# Fitting a minibinder to an SCP2 sterol-binding domain

The surface before us belonged to an SCP2 sterol-binding domain-containing protein from Sporolactobacillaceae. A 91-residue minibinder covered a patch of its helices, where leucines and serines lay between arginines and a tail carrying tryptophan and histidines. Every structure and outcome here was computed, and none came from an assay.

Our target: MLRERSEHFIDALSQKPSLTPLYKNRRFTVEIQDGYERVWIELADGKCRLLDTEPLEVDITVSGDAQMIETLMDGRERMLLMDEEGRLEVDGTLRNLLALESLFVLTGDEADSWHHRA

Our starting binder: MSLLEALKELRKEFPNAMVMLDADEEPNVLDVTIVKKLKSASVSPERFPQVAVSKEKGGVLVIVVVGASAENLEEAVKKAIELGKEVFKED

Predicted structure:
């Protein structure tokens, strides 16, 4: 579930070359966990990939129950808003968190329905 | 001006846009980035070199990027808001 959703995000990002300028100069690793699975996603050199093994260090951690992680990765709500409301626990620099949040929202299944992201 | 203050000001002005505060590899360079998806845009890229427009299925992606440093972040935020008001007219 979480791994499949992560693969969907990575594929969606690769299909949107207009978004590449937003992350091409960024390098960070994200750990996401939903209480059942953990996944690691790496952004580096204008590419995004799912890691097969736990990295030595991570720059962002995101945890929440499975429903909240689904909401986040579908791009339906802003990550930092969900964190502020206690529905996620996130850690990372503001710059990295804003970048990740933007990528989830802009690649979400309803990316062309911006007003649905309250 | 702090990064958090910049974020709050940009979100207040453009509540339906994504905001990014990005550092280049250069230690003194920050980019203030605002991204919004519109149904259509009449922005001419030649008139607004800090603005990129990309067609997407169902609309256009409009990206405003203003370069900053820690010393001029407030000026960059002001410029980004001025540009956004001009190019995001469906706000």
């Amino acid at each position: 579930m979480l791994r499949e959703r992560s693969e969907h995000f990575i594929d969606a990002l690769s299909q949107k070359p207009s978004l590449t300028p937003l992350y091409k100069n960024r390098r960070f690793t994200v750990e996401i966990q939903d209480g059942y699975e953990r996944v690691w996603i790496e952004l580096a050199d204008g590419k995004c990939r799912l890691l097969d093994t736990e990295p030595l260090e991570v720059d962002i951690t995101v945890s929440g129950d499975a429903q909240m992680i689904e909401t986040l990765m579908d791009g339906r709500e802003r990550m930092l808003l969900m964190d502020e409301e206690g529905r996620l626990e996130v850690d990372g620099t503001l710059r990295n968190l804003l970048a990740l949040e933007s990528l989830f929202v802009l690649t979400g299944d309803e990316a062309d329905s911006w007003h649905h992201r309250a | 001006m702090s990064l958090l203050e910049a974020l709050k000001e940009l979100r207040k002005e453009f509540p339906n846009a994504m905001v990014m505060l990005d550092a280049d590899e250069e230690p003194n360079v920050l980019d203030v980035t605002i991204v919004k998806k519109l149904k259509s845009a009449s922005v001419s890229p030649e008139r607004f070199p800090q603005v990129a427009v990309s067609k997407e299925k169902g609309g256009v992606l409009v990206i405003v990027v203003v370069g900053a440093s820690a010393e001029n972040l407030e000026e960059a935020v002001k410029k980004a808001i001025e540009l956004g008001k001009e190019v995001f007219k469906e706000d």

At each step, a script mutated the parent, meaning the best design so far. Mutated residues always belonged to the binder, and the residues they touched to the target.

## 1. L21V+A23P+T33E

On the binder's first strand, L21 rested on target L98 and A23 on R95; on the second, T33 grazed L22. The predicted effect was much weaker binding, so the parent stayed. No reliable pose emerged. Proline may have distorted the strand, though any of the three mutations could have been responsible.

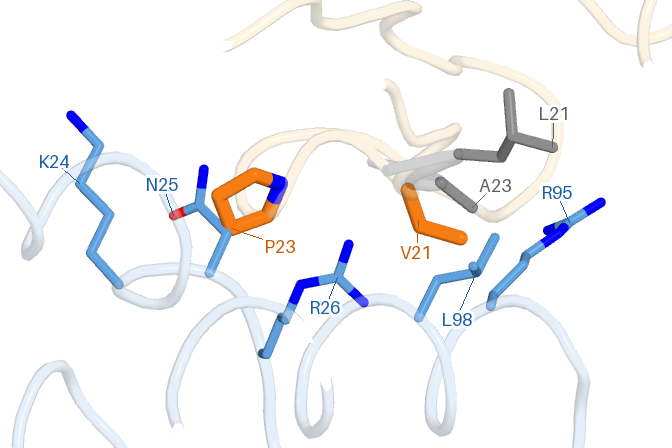
L21V+A23P laid onto the parent's pose near target R95 and L98, with old side chains gray, new ones orange and target residues blue. Only one of the repeated predictions is pictured each time, with dashes for its possible hydrogen bonds; the text counts only contacts that most of the models share.

## 2. N16D+M18T+K36F

Loop residue N16 touched target W114, strand residue M18 spanned E101, S102, V105, L106 and W114, and K36 had no steady partner. Following the mutations, the complex was predicted to be far more stable, and this became the parent.

D16 now lay against target H115, T18 hydrogen-bonded to S102 while still touching L106, and F36 remained unengaged. The binder's V19 backbone also bonded to S102, and its K37 to the backbone of V105 and G108. Perhaps the smaller threonine let the strand settle closer, but no mutation was isolated.

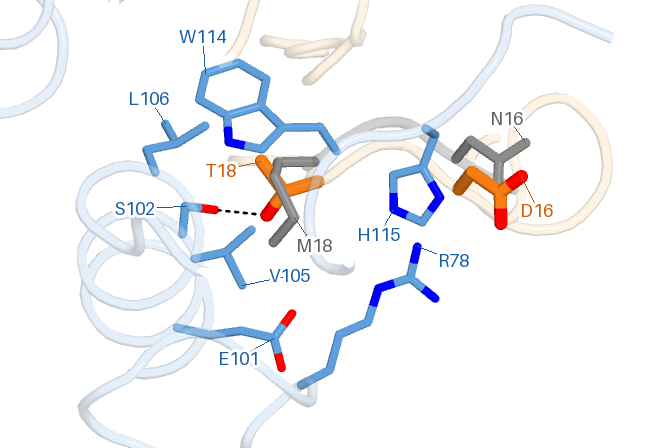
M18T+N16D with target S102, L106, W114 and H115.

## 3. M20Q+G59E+I63L

First-strand M20 nestled against target L22, A99 and S102, while G59 brushed W114 and I63 brushed S18 and L22. Benchmarked against the parent, the variant ranked far lower for predicted binding. With no dependable pose, we could only suspect that polar glutamine suited this largely greasy spot poorly.

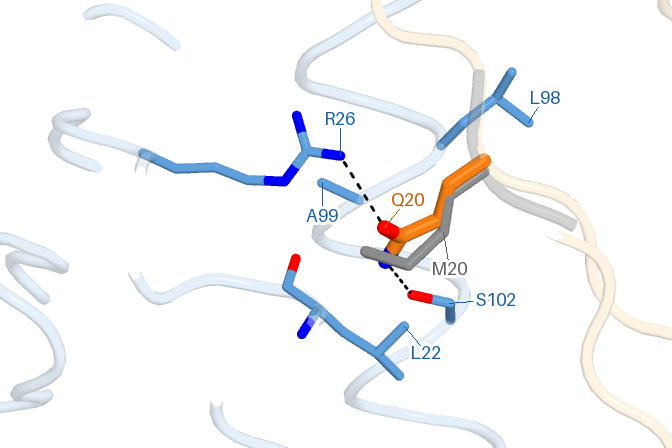
M20Q with target L22, A99 and S102.

## 4. L3G+E25I+L30E

First-helix L3 and second-strand L30 both leaned on target R95, and E25 skimmed N25. The computed verdict on this trio: probable impairment. None of the replacements held a steady contact, and the binder shifted. The leucines had presumably helped by covering the arginine's hydrocarbon stem.

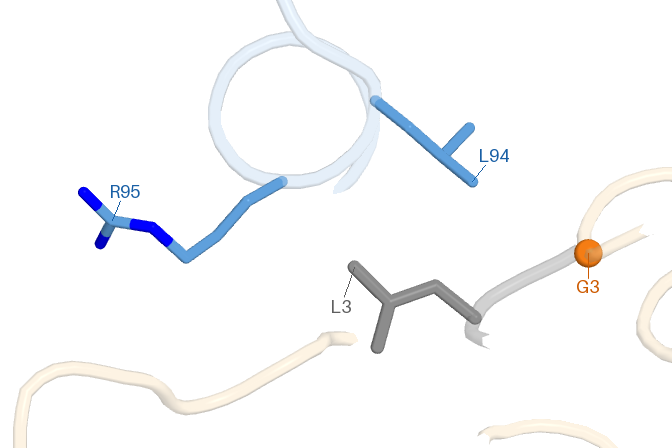
L3G with target L94 and R95.

## 5. V19F+E25H+S54Q

V19 bonded through its backbone to target S102, E25 grazed N25, and third-strand S54 hydrogen-bonded to S18. Modelled binding strength seemed lower than for the parent. F19 kept its bond, Q54 reached the S18 backbone, and H25 found no partner. The pose moved, parting binder L3 from target R95, possibly to accommodate the bulkier side chains.

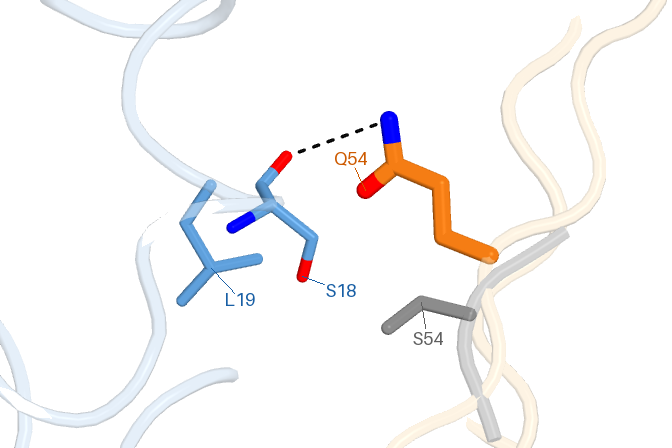
S54Q with target S18 and L19.

## 6. V19A+L21M+L38M

These were all strand positions: V19 bonded to target S102, L21 touched L98, and L38 touched H115. The expected effect was much weaker binding.

Yet A19 kept its backbone bond, and M21 added contacts with R26, L94 and R95. Meanwhile, M38 and binder D16 both lost H115. A looser hold on the target's tail may have outweighed those gains.

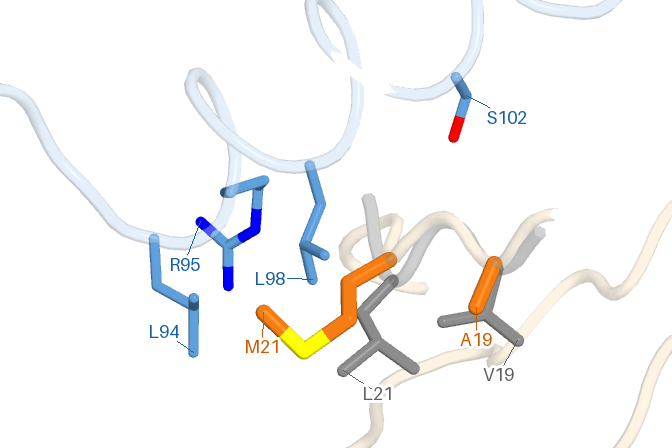
L21M+V19A with target L94, R95, L98 and S102.

## 7. L3D+L7N+E56D

On the first helix, L3 met target R95 and L7 met L98; loop residue E56 paired with K16 and touched W114. Following the mutations, the complex was computed to be more stable, and all three were carried forward.

D3 stayed against R95 and added a salt bridge, although binder D22 lost its own bridge to that arginine. N7 and D56 kept their predecessors' partners. The new charge pair was a plausible contributor, though never tested alone.

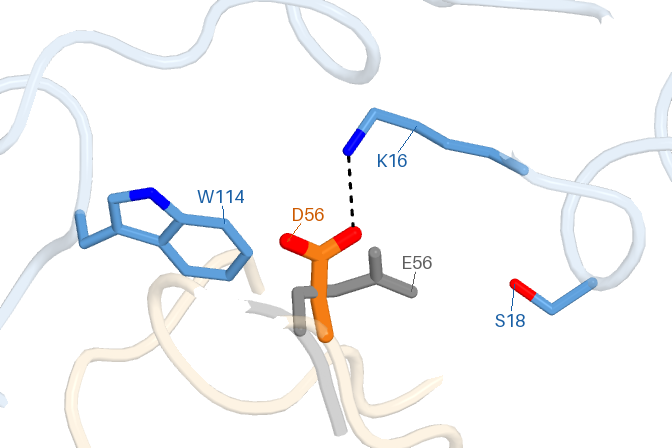
E56D with target K16, S18 and W114.

## 8. M20Q+L61Y+V65I

M20 sat against target L22, A99 and S102; on the fourth strand, L61 touched W114 and V65 had no steady partner. Against the new parent, the variant ranked lower for predicted binding.

In a shifted pose, Q20 hydrogen-bonded to R26 and the L22 backbone, I65 reached L22, and Y61 left W114. The new bonds apparently did not repay the lost nonpolar packing.

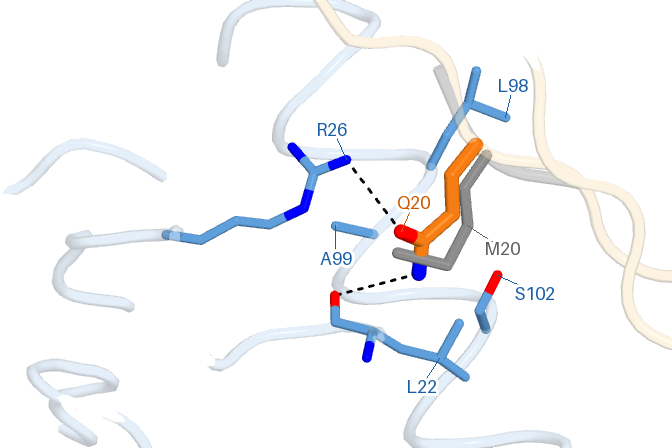
M20Q with target L22, R26 and A99.

## 9. M20Q+R47K+I63L

M20, at that same site, was now mutated alongside R47, which had no steady contact, and I63, which skimmed target L22. The prediction: probable impairment, and a large one.

Q20 kept the same neighbours and the other two gained none, so local contacts explained little. Elsewhere, binder T18 lost target L106. Since its companions were conservative swaps, glutamine was the leading suspect.

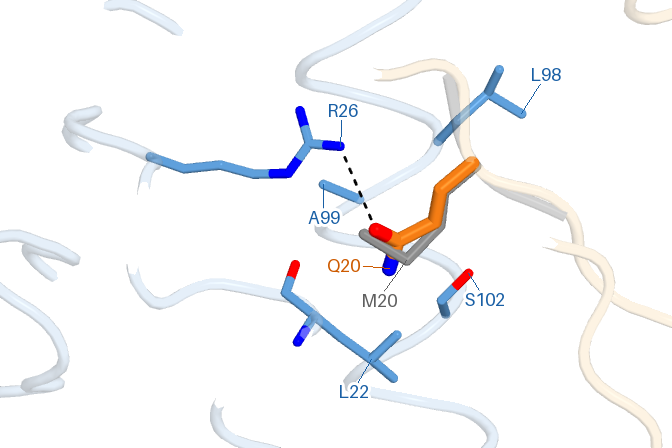
M20Q beside target L22, A99 and S102.

## 10. K37Y+L38V+G58F

Second-strand K37 hydrogen-bonded to target V105, G108, S113 and H115 and lay along W114. L38 touched H115 and R117, and G58 grazed W114. Computed binding strength seemed far below the parent's.

Y37 rested on L106, W114 and H115 without those bonds, V38 and F58 had no steady contact, and the pose shifted. An aromatic ring probably could not replace lysine's flexible reach to backbone carbonyls.

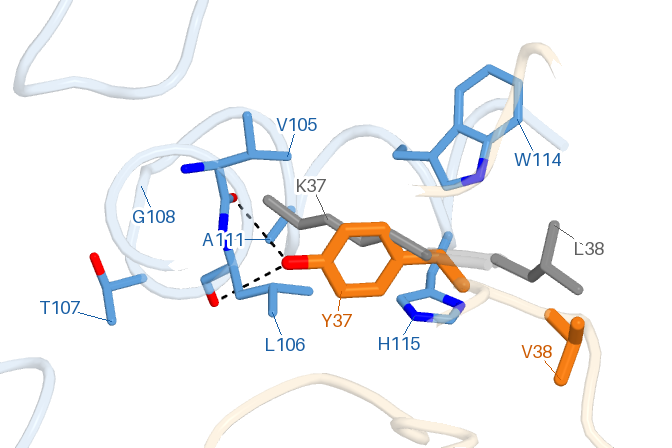
K37Y+L38V with target V105, G108, W114 and H115.

## 11. D3Q+F14M+K85Q

D3 formed a salt bridge with target R95, while F14 and K85 had no lasting target contact. The predicted effect was that binding got much weaker. No trustworthy pose remained. Losing the charge pair may have mattered, as may changes within the binder's own fold.

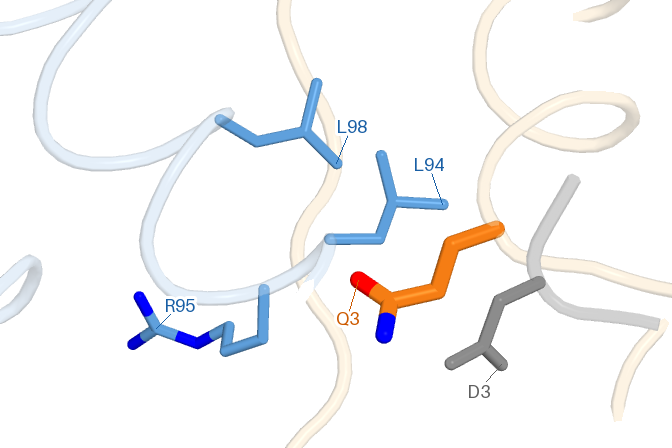
D3Q with target L94, R95 and L98.

## 12. D16N+F36K+S42D

D16 touched target H115 and bonded through its backbone to R78; F36 and S42 had no steady partners. Following these mutations, two of them reversions, the modelled complex was far less stable.

N16 kept R78 but returned to W114, the pose shifted, and binder K37 lost its bond to V105. Because binder T18 was still present, this hinted that threonine alone had not explained step 2, although S42D clouded the comparison.

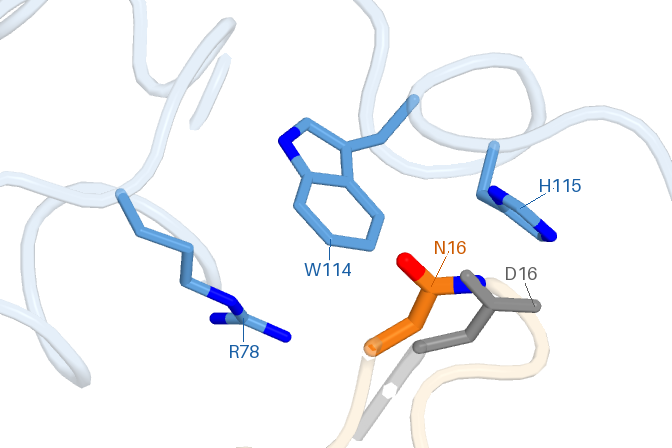
D16N with target R78, W114 and H115.

## 13. D3E+L30M+K37A

D3 and L30 met target R95, while K37 held its network from V105 to H115. Benchmarked against the parent, the variant ranked far lower for computed binding. The binder shifted: E3 kept the salt bridge, M30 lost contact, and A37 touched only L106. As in step 10, the missing lysine bonds were a likely cause.

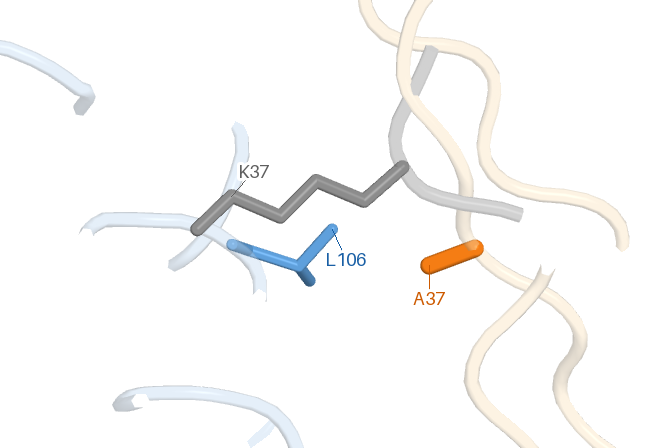
K37A with target L106, the parent laid onto the new pose.

## 14. M20G+L21A+E25D

M20 covered target L22, A99 and S102; L21 covered R95 and L98 and made a backbone bond to R26; E25 brushed K24 and N25. The forecast on the target: probable severe impairment. No convincing pose was found, perhaps because two adjacent hydrophobic side chains had been cut away.

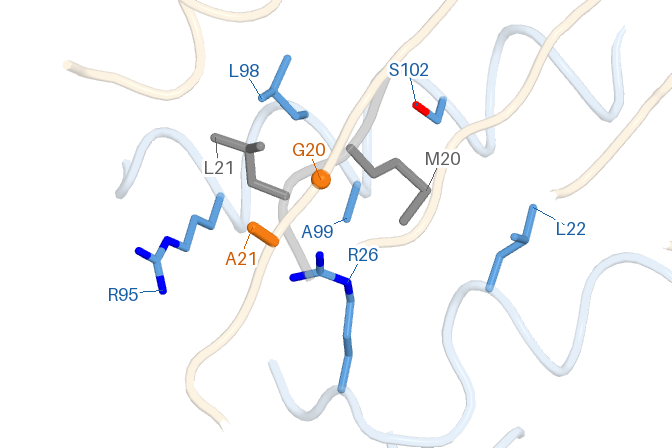
M20G+L21A laid onto the parent's pose, with target L22, R95, L98 and A99.

## 15. L4A+L21A+K85S

First-helix L4 touched target L94, L21 lay on R95 and L98, and K85 had no steady partner. Predicted binding strength seemed far lower than for the parent. Again the binder could not be placed reliably. L21A was shared with step 14, which suggested, without proving, that leucine's bulk mattered.

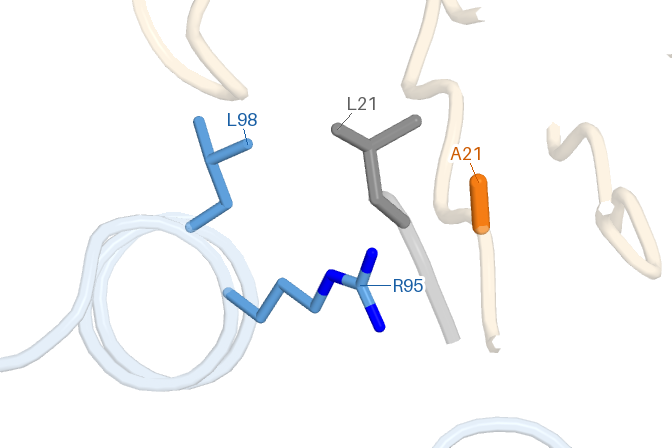
L21A laid onto the parent's pose, with target R95 and L98.

## 16. D3E+E25D+V60I

D3 paired with target R95, E25 skimmed K24 and N25, and V60 grazed W114. For these conservative mutations, the predicted effect was weaker binding.

E3 kept the bridge, I60 still grazed W114, and D25 lost touch. Binder L30 left target R95, while binder D16 gained a bridge to R117. The contacts offered no clear explanation.

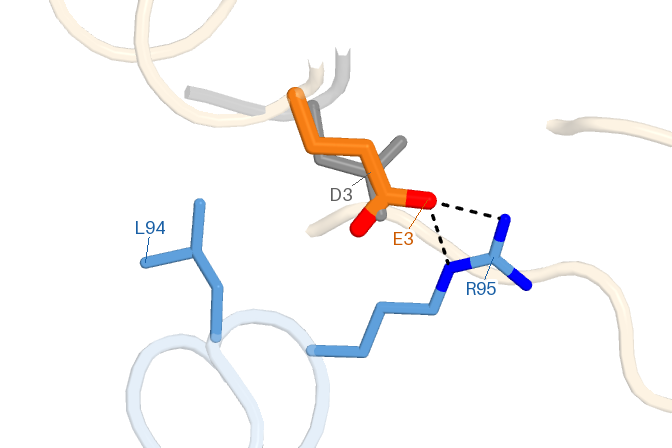
D3E with target L94 and R95.

## What the target wanted

The best design came from step 7. It carried L3D+L7N+N16D+M18T+K36F+E56D and ranked far above the start for predicted binding.

Its sequence: MSDLEANKELRKEFPDATVMLDADEEPNVLDVTIVFKLKSASVSPERFPQVAVSKDKGGVLVIVVVGASAENLEEAVKKAIELGKEVFKED

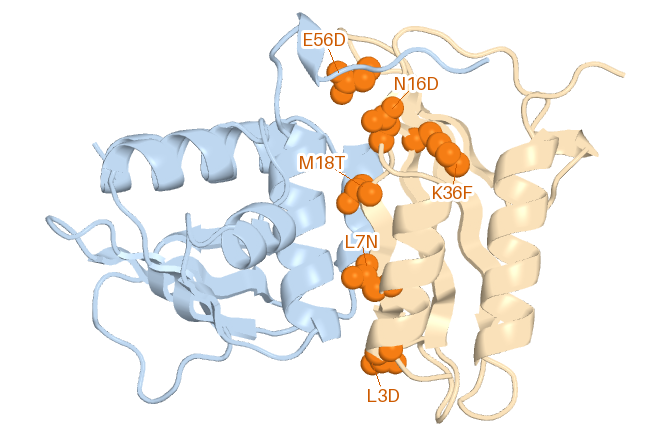
The whole final complex, with the target pale blue, the binder pale orange and side chains differing from the start as orange spheres.

Because mutations came in threes, our lessons about single positions remained inferences. At the centre, the predictions favored a first strand with small, polar T18 bonding to target S102, and substantial hydrophobic side chains, M20 and L21, covering target L22, A99 and L98.

Along the target's tail, they favored binder K37 for its hydrogen bonds, with L38 and D16 against target H115. At the rim, they favored short acidic residues facing positive charges, binder D3 at target R95 and binder D56 at target K16, with binder L30 supporting R95.

They disfavored variants that made binder position 20 polar, shrank positions 20 or 21, or replaced K37 or L38, even when new contacts appeared in exchange.